The target is a peroxiredoxin from Saccharibacter sp. 17.LH.SD.

Target sequence: MMASSPLFLTLADASWQRAHYGFVLATSALSLGRPTLLFAGGYSVHVFSHTMQGLEGALATEELLRKNVPSLHDLREAFFALDGRAIACETGMKMAGLTPQELVEGVRSGGMIRFLTEVEDHPILAL

Starting nanobody, numbered sequentially along the chain: QVQLVESGGGSVQAGGSLRLSCAASGRTFSKFANAWFRQAPGKERENVAVILPDFGFTYYAESVKGRFTISRDNAKNTVYLQMNSLKPEDTAVYYCAATEPGRRSVRLEGGFAYWGQGTQVTVSS

Predicted structure:
């Protein structure tokens, strides 16, 4: 049986638009059957907080709905529904002032070493 | 209470097509994730296709990609599975499934709260 190749993806900053695109990519890969692990470093850890407060440049929810564009919350829900896996960077959480209790369910905290251990020889896509 | 009823199953020769329907009753399920699963004799039930609420994100098992299409008509409370280029290996009982928003693991049968009774699809050589 041939399995779909995994996608290993990192985010590194507070950009809402980069995070949105990253989740479009991750959710699309999951929809195609690719196992996907997303590592959120730096201020991108905010993508895994309940409110995503701390991301910069977010478009208004009403604007996205009018244009039939999924919100970042919609994309995150689809990501986890399709078995997306996530690590929030411990250093990024300290920088952002986030505690583990402020993360949504299913997100593990960890460092780059934990991420690279899971990646092994596979390529990483860094956004 | 949601009830799911599959229809459209039957016998077809290899290379043929069938369209399965899954009608929901009890309440509108436009915010539910919907899926098709199948179970061949002597095998475990396996996911075939998933459609998520809002924006129509889909997933397909590798064995059916490019041949099967899941879709939903919210006005009719109905989910469809269009099956093209059918093979004998597609012979199975096909089940429609649904679950509330926010559920995880919608590629596994454990992620679904509501199930239909199944419809037989038989593909002969």

All structures and binding effects described here are computed, not measured.

## Round 1: Y59R, R104T, V106I, R107V

With Y59R, R104T, V106I and R107V, predicted affinity falls below that of the starting nanobody. The variant has no reliable pose, so only the old contacts can guide us. Tyr59 in CDR2 rests on the target's Gly33, while in CDR3 Arg104, Val106 and Arg107 meet the target's Phe80, Ala81 and Asp83, respectively. Valine cannot keep the Arg107 salt bridge, which is one plausible cost. The starting design stays.

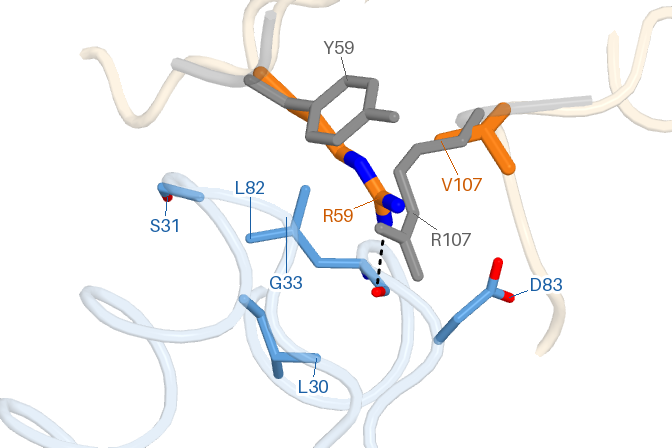
Y59R and R107V near the target's Gly33, Leu82 and Asp83, with old side chains gray, new ones orange and target residues blue. Dashes in these pictures mark polar contacts in a single prediction; the text goes by what most predictions agree on, which may be fewer bonds.

## Round 2: Y59W, L108Y

Predicted affinity rises with Y59W and L108Y, and both are carried forward. Leu108 in CDR3 has no steady contact, whereas tyrosine packs on the target's Asp83 and hydrogen-bonds to it. Trp59 only grazes the target around Gly33, so Tyr108 is the likelier contributor, though neither is tested alone.

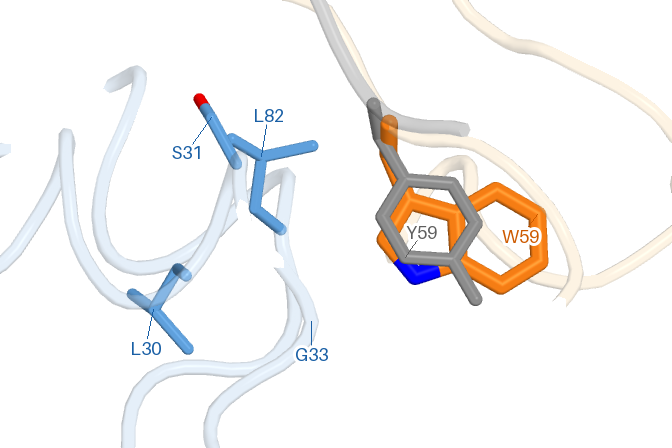
Y59W beside the target's Leu30, Ser31, Gly33 and Leu82.

## Round 3: F55Y, F57H, Y108D

F55Y, F57H and Y108D bring a steep fall in predicted affinity relative to the best design so far. No dependable pose emerges. In CDR2, Phe55 normally covers the target's Asn68 to Pro70 and Asp74, and Phe57 its Thr27, Leu75 and Ala78. More polar rings may suit this partly hydrophobic surface poorly, and Asp108 would bring a like charge toward the target's Asp83.

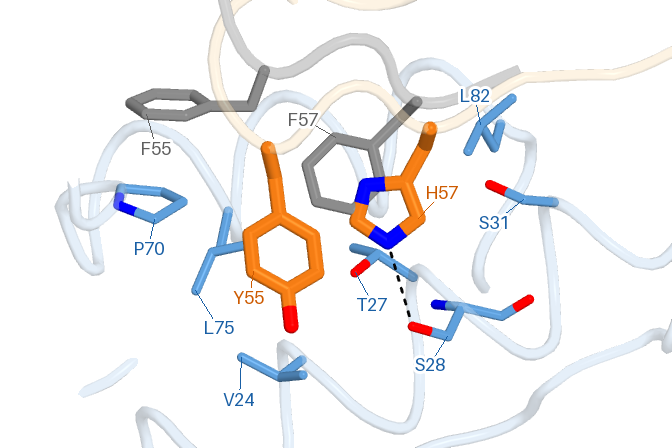
F57H and F55Y near the target's Thr27, Pro70 and Leu75.

## Round 4: F55N, F57S, G102A, R107L

Combining F55N, F57S, G102A and R107L makes predicted affinity fall sharply, and the model cannot place the nanobody with confidence. Small polar side chains probably give up the CDR2 phenylalanines' packing. In CDR3, Gly102 only brushes the target's Glu77, while leucine removes the Arg107 charge beside its Asp83.

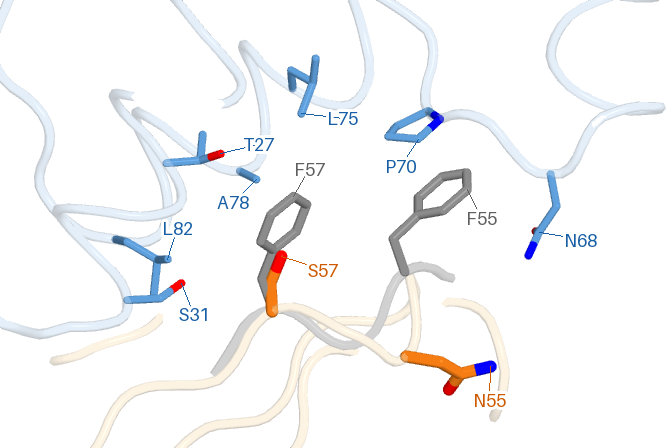
F57S and F55N, overlaid on the earlier pose, near the target's Thr27, Pro70 and Leu75.

## Round 5: A33H, W59Y, R103H

After A33H, W59Y and R103H, predicted affinity rises substantially, making this the best design so far. In CDR1, Ala33 makes no steady contact, but histidine packs on the target's Glu77 and Ala81 and hydrogen-bonds to Glu77. In CDR3, Arg103 lies against the target's Glu105, whereas His103 packs on its Glu77, Phe80 and Val104 and makes a backbone hydrogen bond to Glu77. The restored Tyr59 touches as lightly as tryptophan, so the gain probably comes from the histidines, whose rings offer both flat packing surfaces and polar nitrogens.

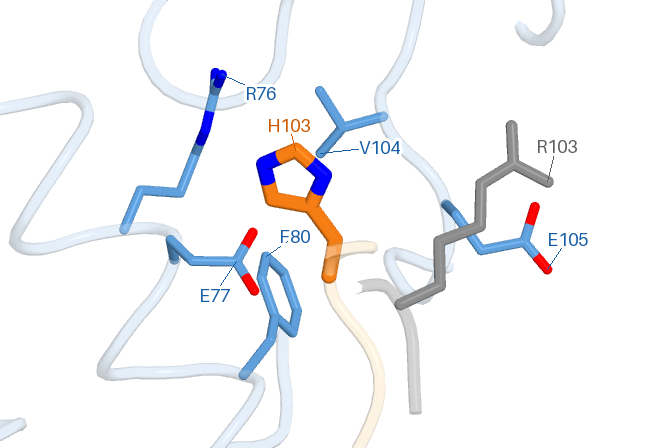
R103H among the target's Glu77, Phe80, Val104 and Glu105.

## Round 6: L52I, F55V, P101L, H103Y

Predicted affinity falls a long way with L52I, F55V, P101L and H103Y. In CDR2, Leu52 packs on the target's Ala78, Ala81 and Leu82, but isoleucine misses Ala81, and Val55 keeps only the target's Pro70 and Asp74. Leu101, like proline, touches the target's Glu77. Tyr103 gains a hydrogen bond to the target's Arg76 but loses the backbone bond to Glu77, from which the binder's His33 also disengages. These scattered losses may add up.

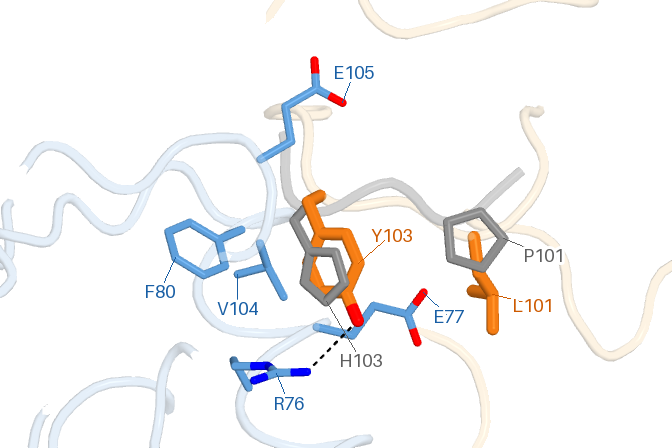
H103Y and P101L near the target's Arg76, Glu77 and Phe80.

## Round 7: F55E, F57I, R104L, S105R

The mutations F55E, F57I, R104L and S105R produce a large fall in predicted affinity. Without a trustworthy pose, the reasons are conjecture. Glu55 would put negative charge near the target's Asp74, and a long arginine may not fit where the binder's Ser105 hydrogen-bonds to the target's Asp83 and Phe80 backbone.

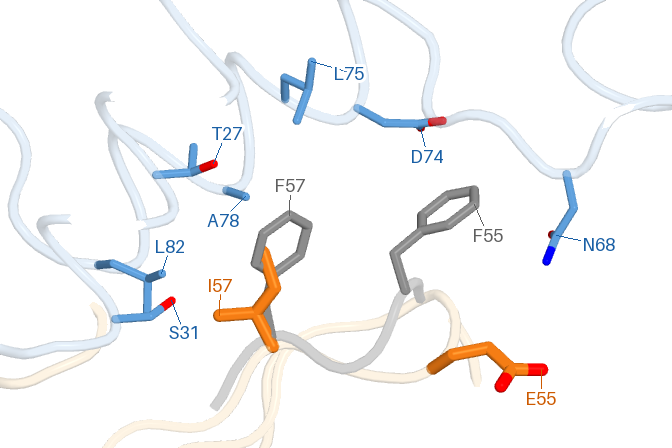
F57I and F55E, overlaid on the earlier pose, near the target's Thr27, Asp74 and Leu75.

## Round 8: D54N, F55V, F57L, F112L

With D54N, F55V, F57L and F112L, predicted affinity rises, and this becomes the best design so far. Asp54 in CDR2 sits close to the target's Asp74; neutral asparagine packs there instead, presumably relieving repulsion. Val55 now lies on the target's Asp74, Leu75 and Ala78, and Leu57 on its Thr27 and Ser31, so aromatic rings appear dispensable here. Position 112 in CDR3 has no steady contact before or after.

Elsewhere, the binder's Val50 reaches the target's Leu82 and His103 hydrogen-bonds to its Arg76, although hydrogen bonds to its Glu77 are lost. F55V also appeared in round 6, so the accompanying mutations evidently matter.

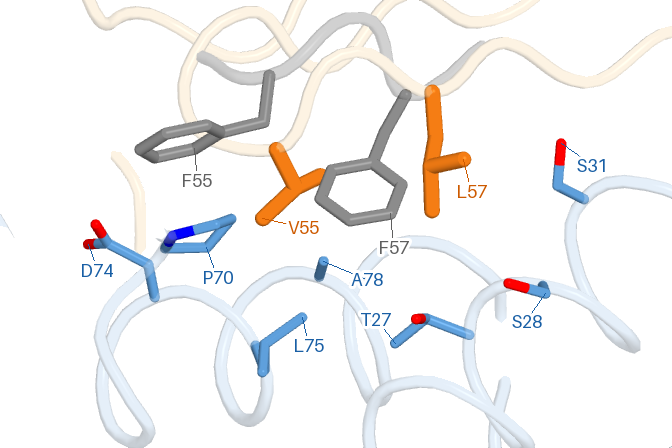
F55V and F57L near the target's Thr27, Ser31, Asp74, Leu75 and Ala78.

## Round 9: L52P, L57G, Y59K, R104S

L52P, L57G, Y59K and R104S make predicted affinity fall heavily, leaving no credible pose. Proline and glycine probably remove CDR2 packing and may distort the loop. Lysine lacks the Tyr59 ring that rests on the target's Gly33 and Leu82, and serine cannot keep the salt bridge Arg104 now makes with the target's Glu105.

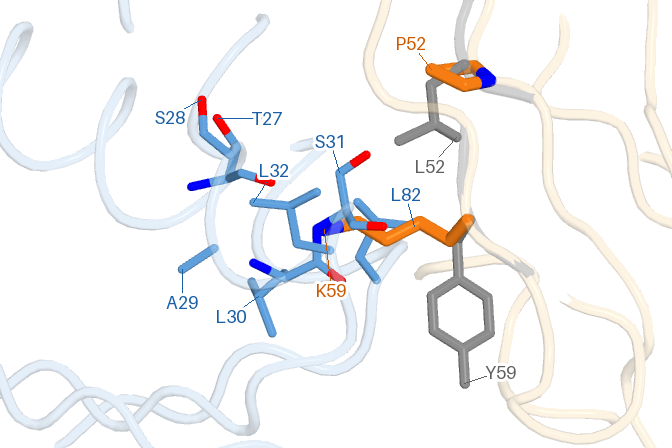
Y59K and L52P, overlaid on the earlier pose, near the target's Ser31, Leu32 and Leu82.

## Round 10: P101L, S105Y, R107V

A large fall in predicted affinity follows P101L, S105Y and R107V, all in CDR3. The pose is again uncertain. Pro101 hardly touches the target's Glu77, but Ser105 and Arg107 both pack on its Asp83. Tyrosine may crowd that spot, while valine takes away a complementary charge.

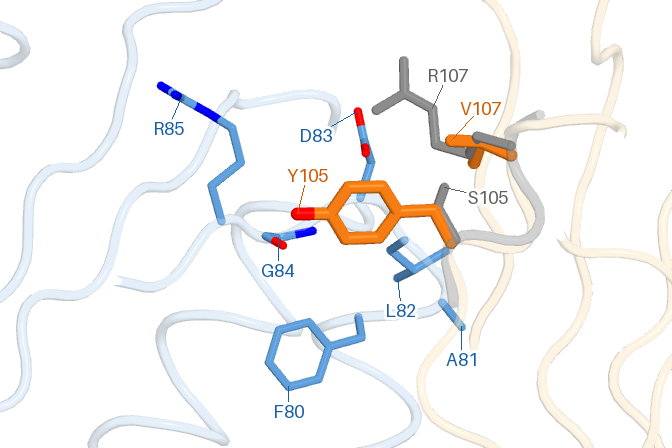
S105Y and R107V, overlaid on the earlier pose, near the target's Phe80 to Arg85.

## Round 11: L57M, Y59R, R104Y, R107E

With L57M, Y59R, R104Y and R107E, predicted affinity falls steeply. Arg59 gains a salt bridge to the target's Asp83, but Glu107 has no steady contact, perhaps repelled by that same aspartate. Tyr104 packs on the target's Glu77, Phe80 and Glu105 without arginine's salt bridge, and Met57 loses the target's Ser31. The new ion pair apparently cannot compensate.

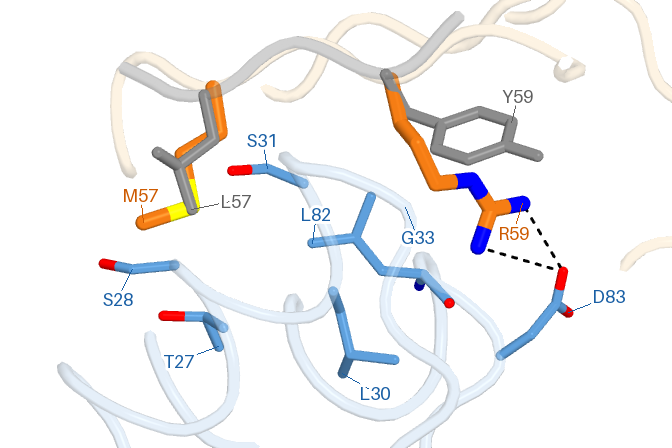
Y59R and L57M near the target's Thr27, Ser31, Leu82 and Asp83.

## Round 12: V50G, V55N

Predicted affinity falls markedly under V50G and V55N, both in CDR2. Gly50 cannot reach the target's Leu82, and Asn55 leaves its Asp74, Leu75 and Ala78 to touch Pro70. The binder gains hydrogen bonds to the target's Asp74 and Asp83 but loses those to Ser31 and Arg76. Reduced hydrophobic packing is a likely cause.

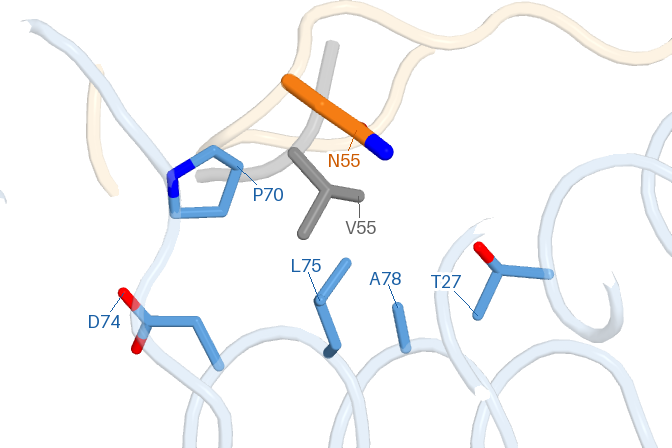
V55N near the target's Pro70, Asp74, Leu75 and Ala78.

## Round 13: L52A, H103Y

For L52A and H103Y, predicted affinity falls. Tyr103 keeps the hydrogen bond to the target's Arg76 and much of histidine's packing. Ala52 only skims the target's Ala78 and loses Ala81 and Leu82, which makes the shortened side chain the stronger suspect.

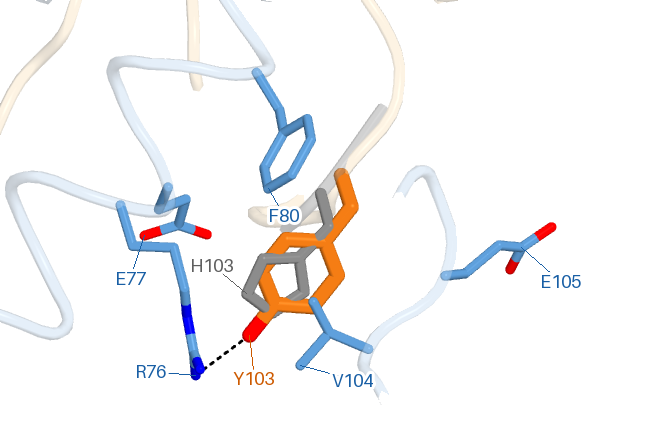
H103Y among the target's Arg76, Glu77, Phe80, Val104 and Glu105.

## Round 14: Y59L, R107Y

Y59L with R107Y gives a pronounced fall in predicted affinity. Leu59 trades the target's Gly33 for Ser31, and Tyr107 keeps the target's Leu82 but loses Asp83. The binder's Val50 and Leu57 also lose their packing, suggesting that the disturbance spreads through CDR2.

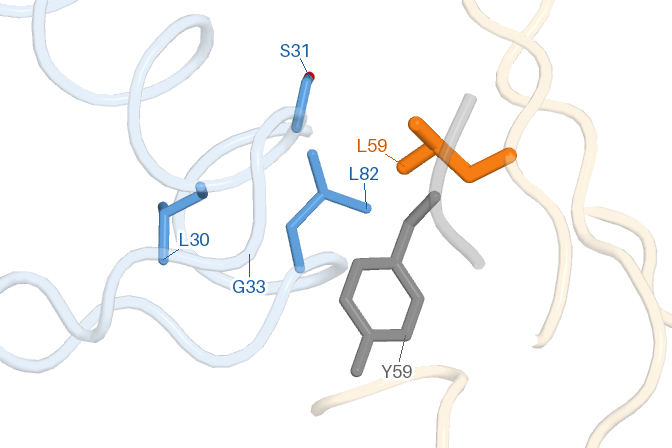
Y59L beside the target's Leu30, Ser31, Gly33 and Leu82.

## Round 15: N54I, Y59H, S105T, V106S

Predicted affinity falls far with N54I, Y59H, S105T and V106S. Ile54 still packs on the target's Asp74, Thr105 on its Asp83, and Ser106 keeps valine's backbone hydrogen bond with its Ala81. His59 makes only glancing contact, and the binder's His33 and Val50 lose packing. These modest changes do not fully explain so large a fall.

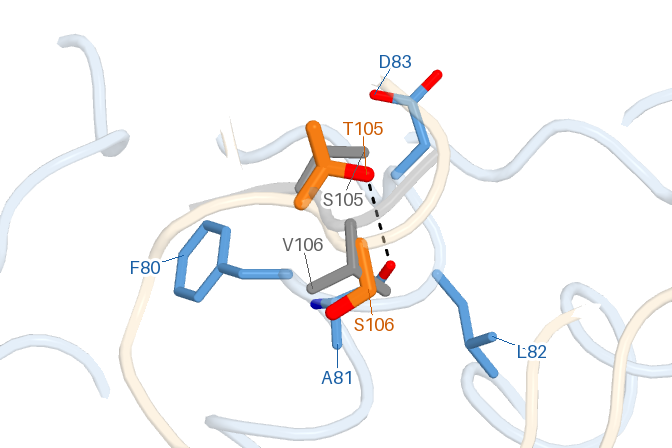
S105T and V106S beside the target's Phe80 to Asp83.

## What this target wants from a binder

The best design overall comes from round 8. It carries A33H, D54N, F55V, F57L, R103H, L108Y and F112L, with a confidently modelled interface and predicted affinity far above the start.

Final sequence: QVQLVESGGGSVQAGGSLRLSCAASGRTFSKFHNAWFRQAPGKERENVAVILPNVGLTYYAESVKGRFTISRDNAKNTVYLQMNSLKPEDTAVYYCAATEPGHRSVRYEGGLAYWGQGTQVTVSS

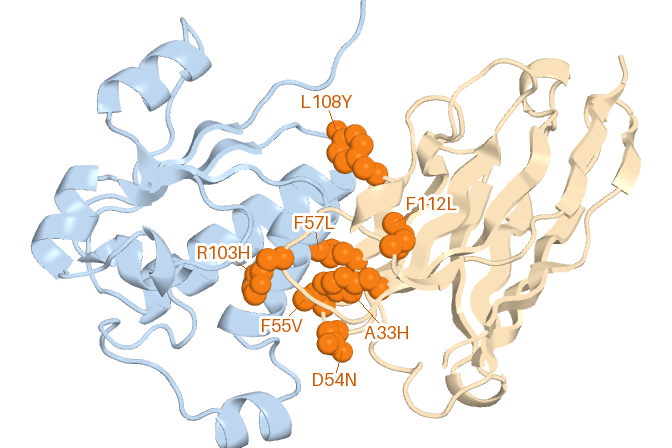
The final complex, with the target pale blue, the binder pale orange and side chains that differ from the start as orange spheres.

Mutations always come in groups, so preferences at single positions are inferences. In CDR2, the predictions favor hydrophobic side chains (Val50, Leu52, Val55, Leu57) against the target's helical surface at Thr27, Leu75, Ala78, Ala81 and Leu82. They also favor neutral Asn54 beside the target's Asp74 and an aromatic Tyr59 by its Gly33.

In CDR1 and CDR3, they favor rings that can both pack and hydrogen-bond: His33 at the target's Glu77, His103 at its Arg76 and Phe80, and Tyr108 at its Asp83. The binder's Arg104 and Arg107 complement the target's Glu105 and Asp83, alongside a small Ser105 and the Val106 backbone bond to the target's Ala81.

The predictions argue against acidic residues facing the target's Asp74 or Asp83, polar side chains at binder position 55, truncation of the CDR2 hydrophobic residues, bulk at position 105 and replacement of Arg107.